Client: The target is a single-stranded DNA-binding protein from an Actinomycetota bacterium, possibly just one domain: MADNTITLVGNLTRDPELRFTANGRAVASFGIAVGRRYQVNGEWQEQTSYFNVTAWGDLGENAAASLSKGTRIVVTGRLEQREYTTREGDKRTAIDVIADELGPSPRR

The starting binder is a nanobody, numbered sequentially along its chain: QVQLQESGGGLVQAGGSLRLSCAASGSISGADRAGWYRQAPGKQREFVAISFRGSEYYAGSVKGRFTISRDNAKNTVYLQMNSLEPEDTAVYYCNVRIRGRDYWGQGTQVTVSA

Here is the predicted structure of the unmutated complex.
């Protein structure tokens, strides 16, 4: 089965939230802010996109131990769609980035 | 390589306290994670408390009642169990993870009578 892939470079929007499942498997969650600069009529503009990142197992434990809000990273992984139900009973969808690898981005 | 031995289990009345100890045969100062898990008869093993790089995590059913700690000098991991309930009855297992490898003890029985 073919998997999609994505690569993002950006800064954590918060410290990773570490949780453990009932059987003790680690999962870390955090956001990543991805900036993009471009010109409109010679003037520089900036746009920031935000993504939810989930890291499982050893990767998640290591992320929680080494990353913090503002850390600049490269993430590679896949996109997963999930459904959830609001308090009002409405079904909604969200897109999560499921990380395969995380690395520091020392460019800045 | 590393062997773990739990102690401190036993029979206790509801509302009572126990302190479990997990002695390691080698250094645990390099462990990224130390934890306690439990398994009741007919149920799957579940995590109870995990110490990970200075942070503590607890299962919802024990939060506020149980406290994990460790003493690296004695190579020992502890679980203080207060306000015990009959539902806490289980075999309790110690776990440490060192350089990606998990080590487990053989377990100690905790029985909480009504």
């Amino acid at each position: 089965m073919a998997d999609n892939t994505i690569t993002l470079v950006g800064n954590l929007t918060r410290d990773p939230e570490l949780r453990f499942t009932a059987n003790g498997r680690a999962v870390a969650s955090f956001g990543i802010a991805v900036g993009r600069r471009y010109q409109v009529n010679g003037e520089w503009q900036e746009q920031t996109s935000y993504f939810n990142v989930t890291a499982w197992g050893d990767l998640g434990e290591n992320a929680a131990a080494s990353l913090s809000k503002g850390t600049r990273i490269v993430v590679t992984g896949r996109l997963e769609q999930r459904e959830y139900t609001t308090r009002e009973g409405d079904k909604r969808t969200a897109i999560d980035v499921i990380a395969d690898e995380l690395g520091p981005s020392p460019r800045r | 390589q590393v062997q773990l031995q739990e102690s401190g289990g036993g029979l206790v009345q509801a509302g009572g306290s126990l302190r479990l100890s997990c002695a390691a045969s080698g250094s645990i100062s390099g462990a990224d994670r130390a934890g306690w898990y439990r398994q009741a008869p007919g149920k799957q093993r579940e995590f109870v408390a995990i110490s990970f790089r200075g942070s503590e995590y607890y299962a919802g059913s024990v939060k506020g009642r149980f406290t994990i700690s460790r003493d690296n000098a004695k190579n020992t991991v502890y679980l203080q169990m207060n306000s015990l309930e009959p539902e806490d009855t289980a075999v309790y297992y110690c776990n440490v993870r060192i350089r990606g490898r998990d080590y487990w003890g053989q377990g100690t029985q905790v029985t909480v009578s009504a």

Where is the site?

Consultant: It spans the target's strand and loop residues Leu18 to Gly24, and its helical residues Asp58, Glu61, Asn62 and Ala65. Every structure and binding outcome here is computed, not measured. Each mutant is built on, and compared with, the best design so far, the incumbent.

Client: In the binder, CDR2's Ile50 packs on target Phe20, and CDR3's Arg97 forms salt bridges with target Asp58 and Glu61. Where does p.Ile50Trp + p.Arg97Asn stand?

Consultant: Far behind the starting design in predicted binding, with no reliable pose. Tryptophan may crowd Phe20, and neutral asparagine cannot form salt bridges, but their effects are inseparable here.

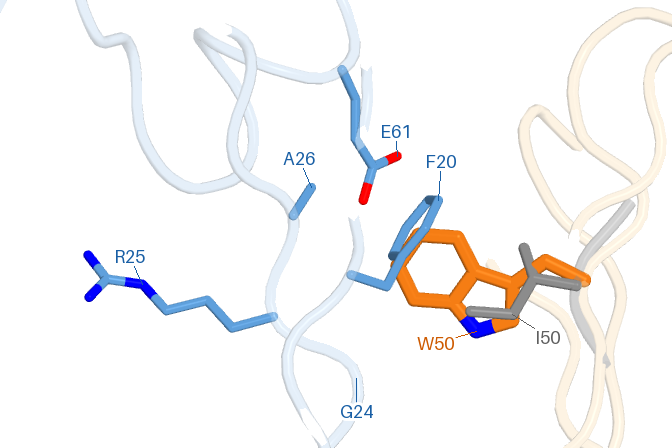
The p.Ile50Trp change, overlaid on the earlier pose near target Phe20 and Glu61, with the old side chain gray, the new orange and target residues blue. Each close-up shows one of several predicted models, with close polar atoms joined by dashes; the discussion ignores those that don't recur across predictions.

Client: Is p.Ile50Leu alone, at that Phe20 contact, worse at binding?

Consultant: Yes, it is predicted to be worse, and its placement is uncertain. Leucine matches isoleucine in size but branches farther from the backbone, so shape probably matters here.

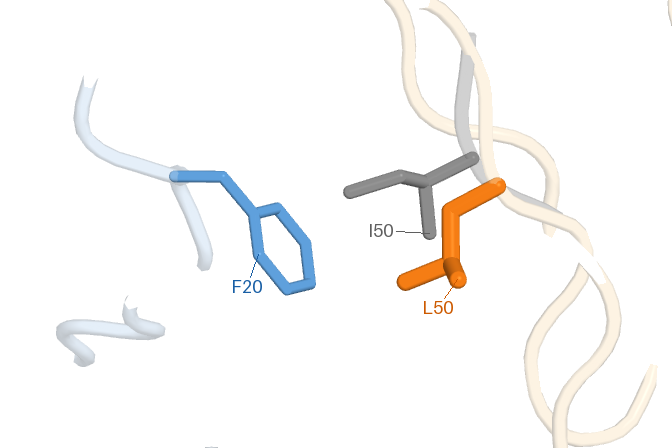
The p.Ile50Leu change beside target Phe20.

Client: The binder's CDR2 Phe52 rests against target Leu18, Glu61, Ala64 and Ala65. Will p.Phe52Arg + p.Arg97Asn, also replacing that salt-bridging arginine, engage the target more strongly?

Consultant: No, less strongly in the model, with no dependable arrangement. Arg52 brings charge to a largely nonpolar patch, and apparently does not compensate for losing Arg97.

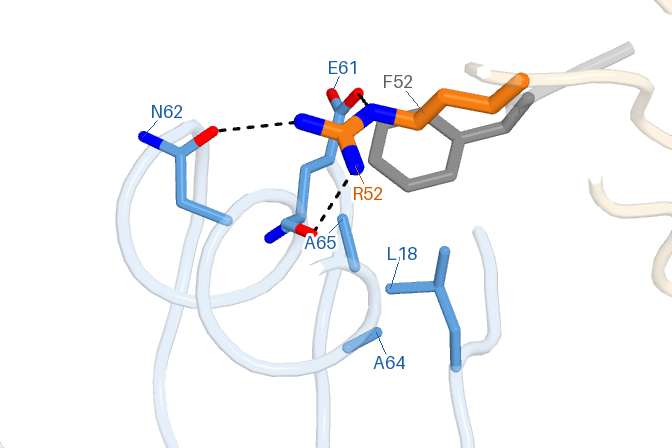
The p.Phe52Arg change among target Leu18, Glu61 and Ala65.

Client: Could p.Ile50Phe, again facing target Phe20, cost the binder some grip?

Consultant: Yes, the predicted grip loosens, and the pose is unresolved. Aromatic rings can stack, but this space may suit only a more compact side chain.

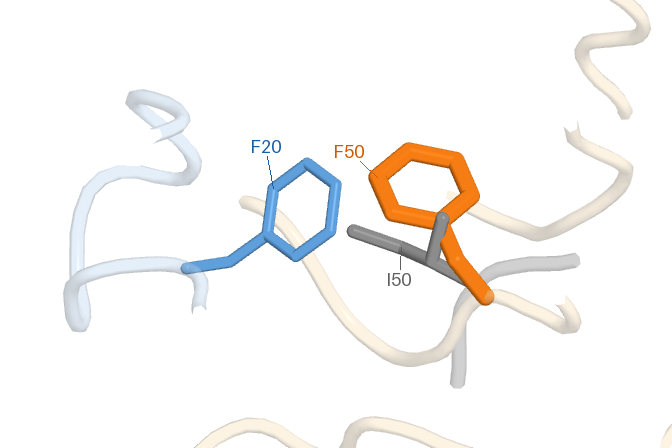
The p.Ile50Phe change next to target Phe20.

Client: Where does p.Ile50Trp + p.Phe52Leu stand, altering both the Phe20 contact and the ring lying between target Leu18 and the helix?

Consultant: Behind the incumbent, as computed, with no trustworthy contacts. Every Ile50 replacement so far loses, making tryptophan a suspect, though leucine's own effect is unknown.

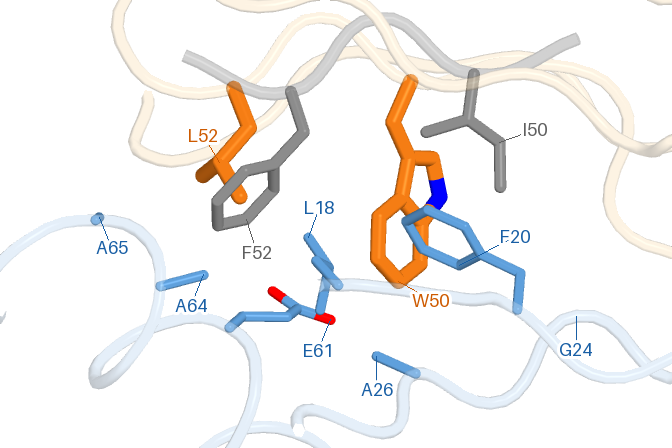
The p.Ile50Trp + p.Phe52Leu changes around target Leu18, Phe20 and Glu61.

Client: The binder's CDR1 Arg33 packs on target Phe20 and pairs with Glu61; its CDR2 Tyr57 touches target Leu18 and Phe20. Is p.Arg33Ser + p.Tyr57Trp worse?

Consultant: Yes, far worse by prediction, and it finds no convincing position. Serine has neither the charge nor the reach for the Glu61 salt bridge, which could mask whatever tryptophan does.

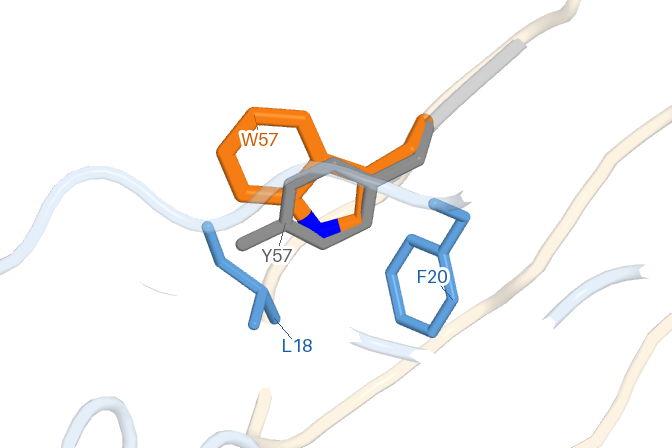
The p.Tyr57Trp change, overlaid on the earlier pose by target Leu18 and Phe20.

Client: The binder's CDR2 Arg53 leans on target Ala65, while its Arg97 bridges the two acids. Will p.Arg53Tyr + p.Arg97Gly bind more strongly?

Consultant: No, much less strongly in the prediction, and the docking is unclear. Two positive charges vanish beside an acidic helix, a plausible cause.

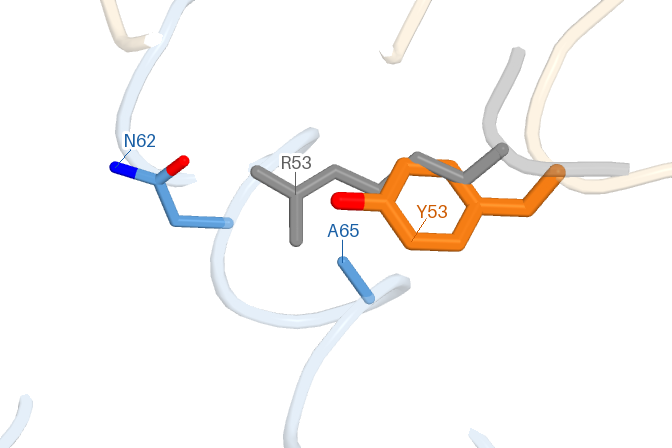
The p.Arg53Tyr change near target Asn62 and Ala65.

Client: Could p.Arg53Tyr + p.Tyr57Ile, at the contacts with target Ala65, Leu18 and Phe20, cost some grip?

Consultant: Yes, the modelled grip loosens greatly, leaving no settled pose even with Arg97 present. Isoleucine may cover the target strand less well than a broad ring, or Tyr53 may be responsible.

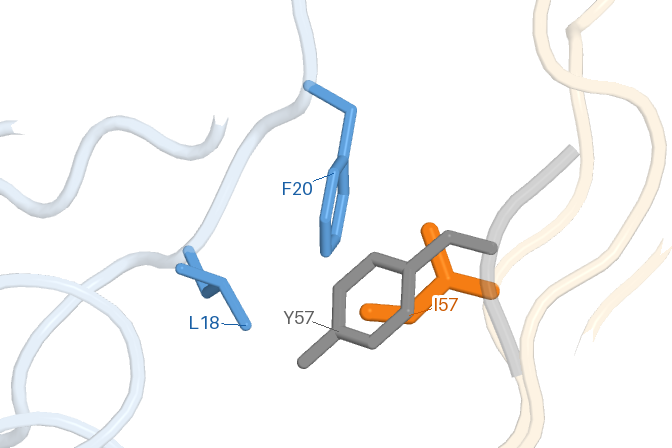
The p.Tyr57Ile change facing target Leu18 and Phe20.

Client: Where does p.Arg53Trp + p.Arg97Asp stand, replacing the arginines on target Ala65 and on Asp58 and Glu61?

Consultant: Far behind in the calculation, without a credible complex. Aspartate would put negative charge opposite two acids, so repulsion is likely, whatever the bulky Trp53 contributes.

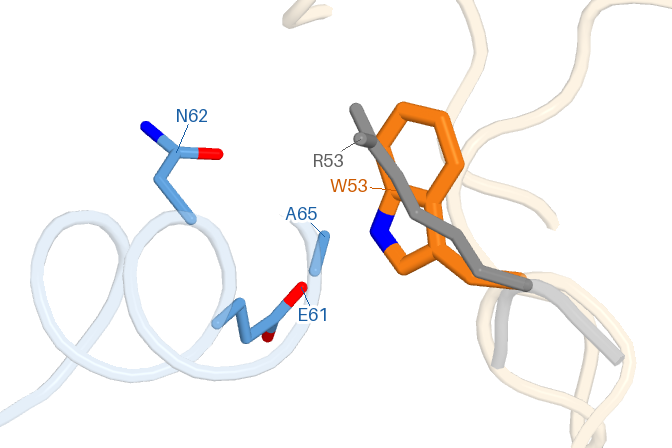
The p.Arg53Trp change, overlaid on the earlier pose near target Glu61, Asn62 and Ala65.

Client: Binder Phe52 and Tyr57 both touch target Leu18. Is p.Phe52His + p.Tyr57Trp worse?

Consultant: Yes, predicted binding is worse, and the contacts are indeterminate. Histidine may be too polar for the patch around Leu18 and Ala65, but neither change is tested alone.

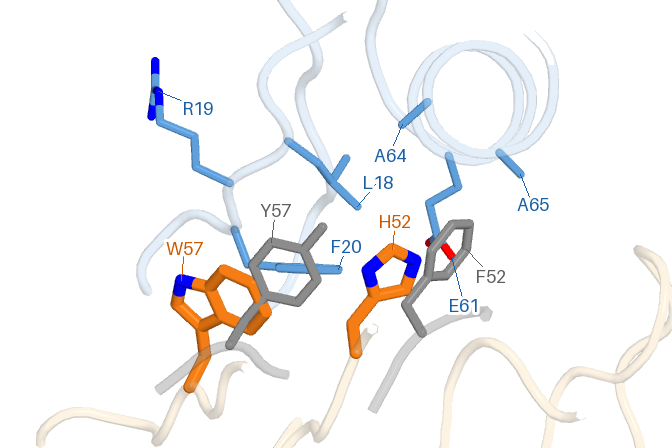
The p.Phe52His + p.Tyr57Trp changes near target Leu18, Phe20 and Glu61.

Client: Will p.Arg33Val, at the contact with target Phe20 and Glu61, give stronger binding?

Consultant: No, it is expected to be much weaker, with no well-defined pose. Valine is short and uncharged, so this single change suggests that the salt bridge matters.

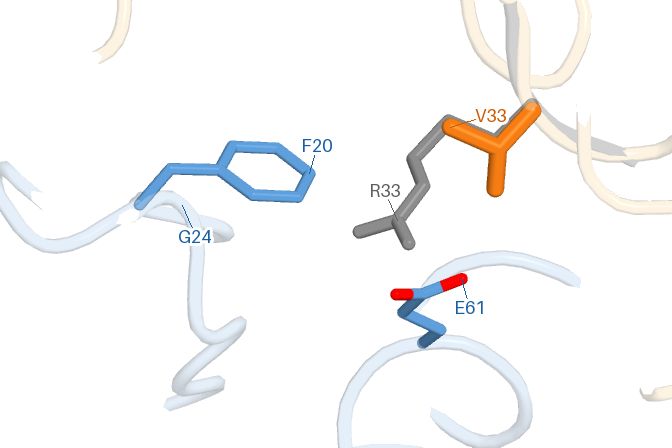
The p.Arg33Val change, overlaid on the earlier pose near target Phe20 and Glu61.

Client: Could p.Arg33Lys, facing those same target residues, cost some grip?

Consultant: No, the predicted grip tightens greatly, and this mutant becomes the incumbent. Lys33 keeps the Glu61 salt bridge, though packing on Phe20 is not evident in this model. Its slimmer tip may fit more easily, but the contacts alone do not explain so large a gain.

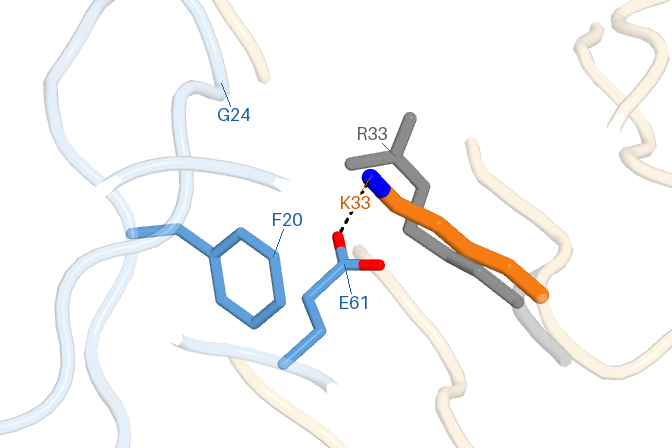
The p.Arg33Lys change by target Phe20 and Glu61.

Client: Neither the binder's CDR1 Ala34 nor its CDR3 Gly100 steadily touches the target. Where does p.Ala34Met + p.Gly100Lys stand?

Consultant: Ahead in predicted binding, so both changes join Lys33 in the incumbent. Neither new residue makes a lasting target contact. Altered internal packing, loop shape or overall charge might help, but neither change can be singled out.

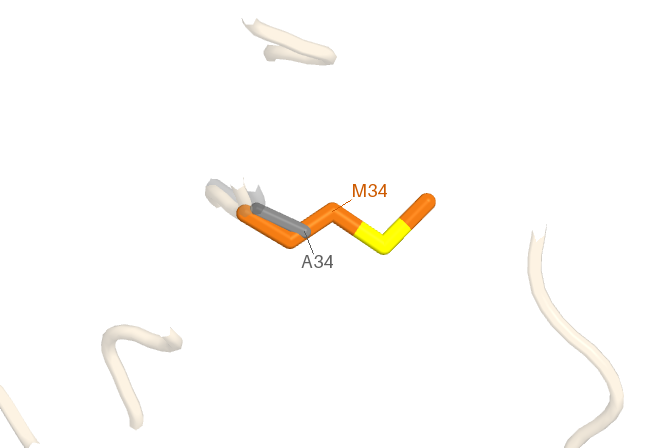
The p.Ala34Met change, with no target residue close enough to draw.

Client: Binder Lys33 now packs on target Phe20 and Glu61, keeping its salt bridge, and Tyr57 still touches target Leu18 and Phe20. Is p.Lys33Asn + p.Tyr57Phe worse?

Consultant: Yes, far worse as modelled, with the pose in doubt. Asparagine lacks the charge, like serine and valine before it. Losing tyrosine's hydroxyl may also contribute.

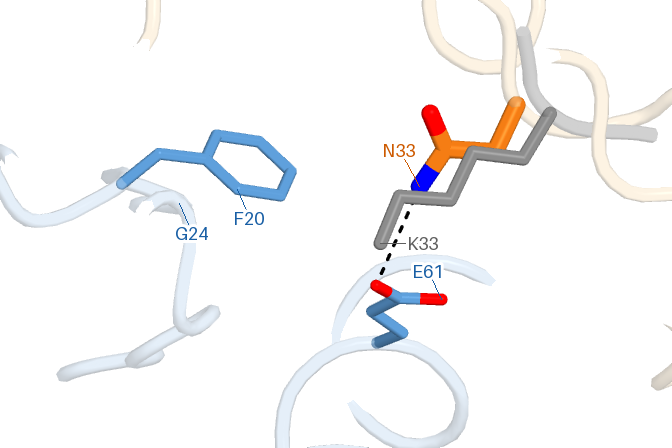
The p.Lys33Asn change near target Phe20 and Glu61.

Client: Will p.Arg53Gly + p.Tyr57His, at the contacts with target Ala65, Leu18 and Phe20, engage more strongly?

Consultant: No, far less strongly by prediction, and no clear pose emerges. Glycine removes a charged side chain and may loosen CDR2, while histidine offers a smaller, more polar ring.

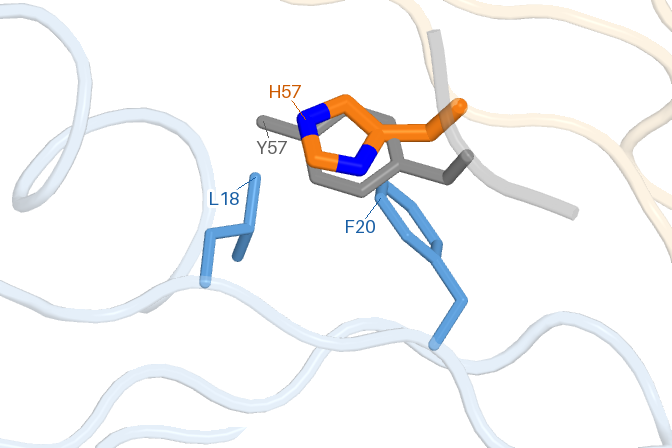
The p.Tyr57His change beside target Leu18 and Phe20.

Client: Binder Phe52 currently touches target Leu18, Glu61 and Ala65, and Tyr57 touches target Leu18 and Phe20. Could p.Phe52Leu + p.Tyr57Trp cost some grip?

Consultant: No, the computed grip tightens, and both changes enter the incumbent. Trp57 retains the packing and adds a hydrogen bond to Leu18's backbone, presumably through its ring NH. Leu52 packs only on Glu61, and binder Arg53 leaves Ala65. The smaller leucine may make room for tryptophan, though credit cannot be divided. Each change appears earlier in losing mutants, so context evidently matters.

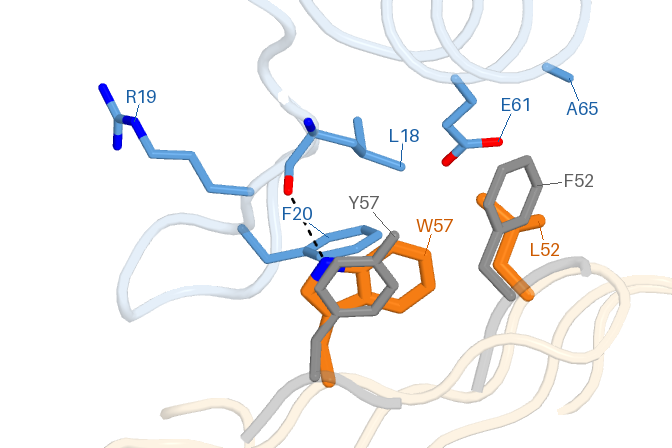
The p.Phe52Leu + p.Tyr57Trp changes around target Leu18, Phe20 and Glu61.

Client: With binder Leu52 on target Glu61, and Arg53 now hydrogen-bonded to target Asn62, where does p.Leu52Phe + p.Arg53Tyr stand?

Consultant: Far behind in the predictions, with no secure placement. The restored phenylalanine might crowd the new arrangement, and tyrosine may not reproduce arginine's hydrogen bond.

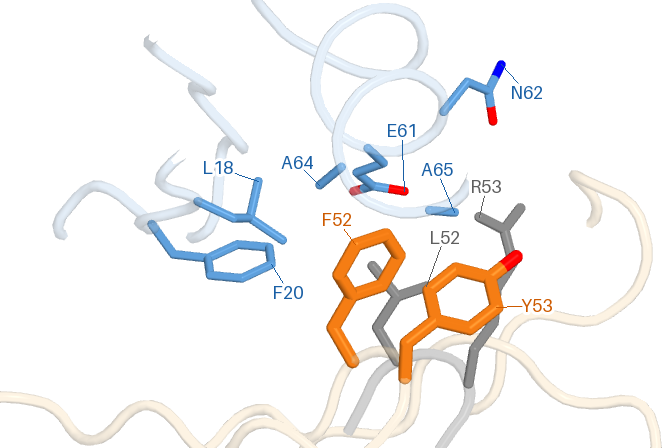
The p.Leu52Phe + p.Arg53Tyr changes near target Leu18, Glu61 and Asn62.

Client: Is p.Arg53Asp alone, at that Asn62 contact, worse?

Consultant: Yes, it is predicted to be worse. Asp53 has no steady target contact, so the hydrogen bond is gone. Aspartate is probably too short, and its charge ill suited to the acidic helix.

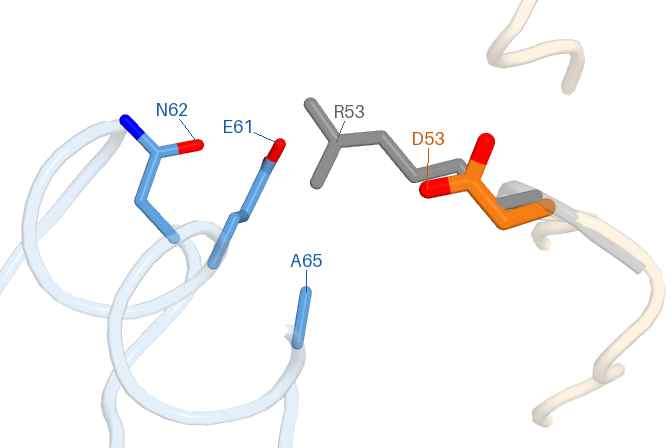
The p.Arg53Asp change near target Glu61, Asn62 and Ala65.

Client: Will p.Leu52Met + p.Arg53Tyr, at the contacts with target Glu61 and Asn62, bind more strongly?

Consultant: No, much less strongly in the model, and its orientation is unreliable. Methionine stays nonpolar and flexible, so suspicion falls on Tyr53. Every mutant carrying it loses heavily, although always alongside another change.

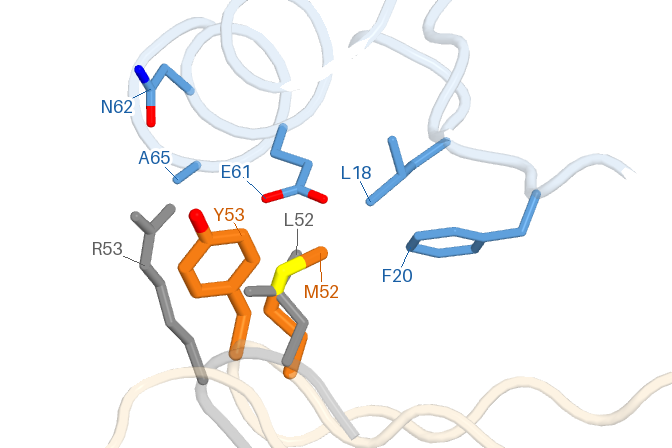
The p.Leu52Met + p.Arg53Tyr changes by target Glu61, Asn62 and Ala65.

Client: Which design is best overall?

Consultant: The incumbent, p.Arg33Lys + p.Ala34Met + p.Phe52Leu + p.Tyr57Trp + p.Gly100Lys. It is predicted to bind far better than the start, with moderate confidence in its interface: QVQLQESGGGLVQAGGSLRLSCAASGSISGADKMGWYRQAPGKQREFVAISLRGSEWYAGSVKGRFTISRDNAKNTVYLQMNSLEPEDTAVYYCNVRIRKRDYWGQGTQVTVSA

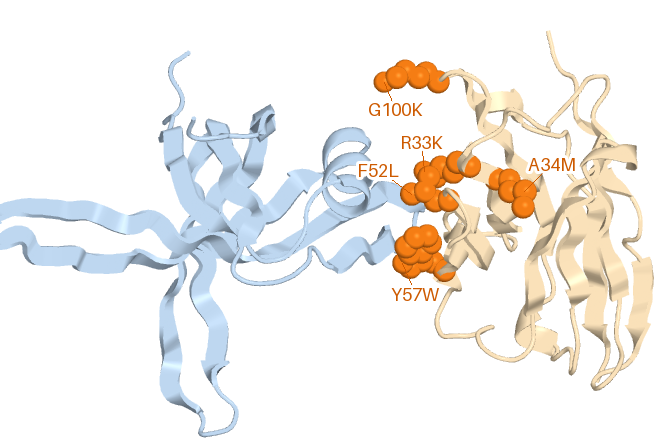
The final complex, with the target pale blue, the binder pale orange and side chains differing from the start as orange spheres.

Client: What does this target want from a binder?

Consultant: At the target's helix, the predictions favor long, positive binder side chains: Lys33 pairing with Glu61, Arg97 bridging Asp58 and Glu61, and Arg53 hydrogen-bonding to Asn62. Nonpolar Leu52 packs on Glu61.

At the target's strand and loop, they favor well-fitted hydrophobic residues: Ile50 against Phe20 and, together with Leu52, Trp57 covering Leu18 and Phe20 while bonding to Leu18's backbone. The binder's framework Phe47, never varied, packs on target Phe20, Thr21, Ala22 and Gly24 and makes a backbone-to-backbone hydrogen bond with Ala22. Binder Met34 and Lys100 are favored as a pair, apparently indirectly.

The predictions discourage short, neutral residues at binder position 33, leucine or aromatics at 50, and aspartate at 53. On evidence from paired changes only, they also discourage polar residues at 52, aromatics at 53, smaller side chains at 57 and giving up Arg97.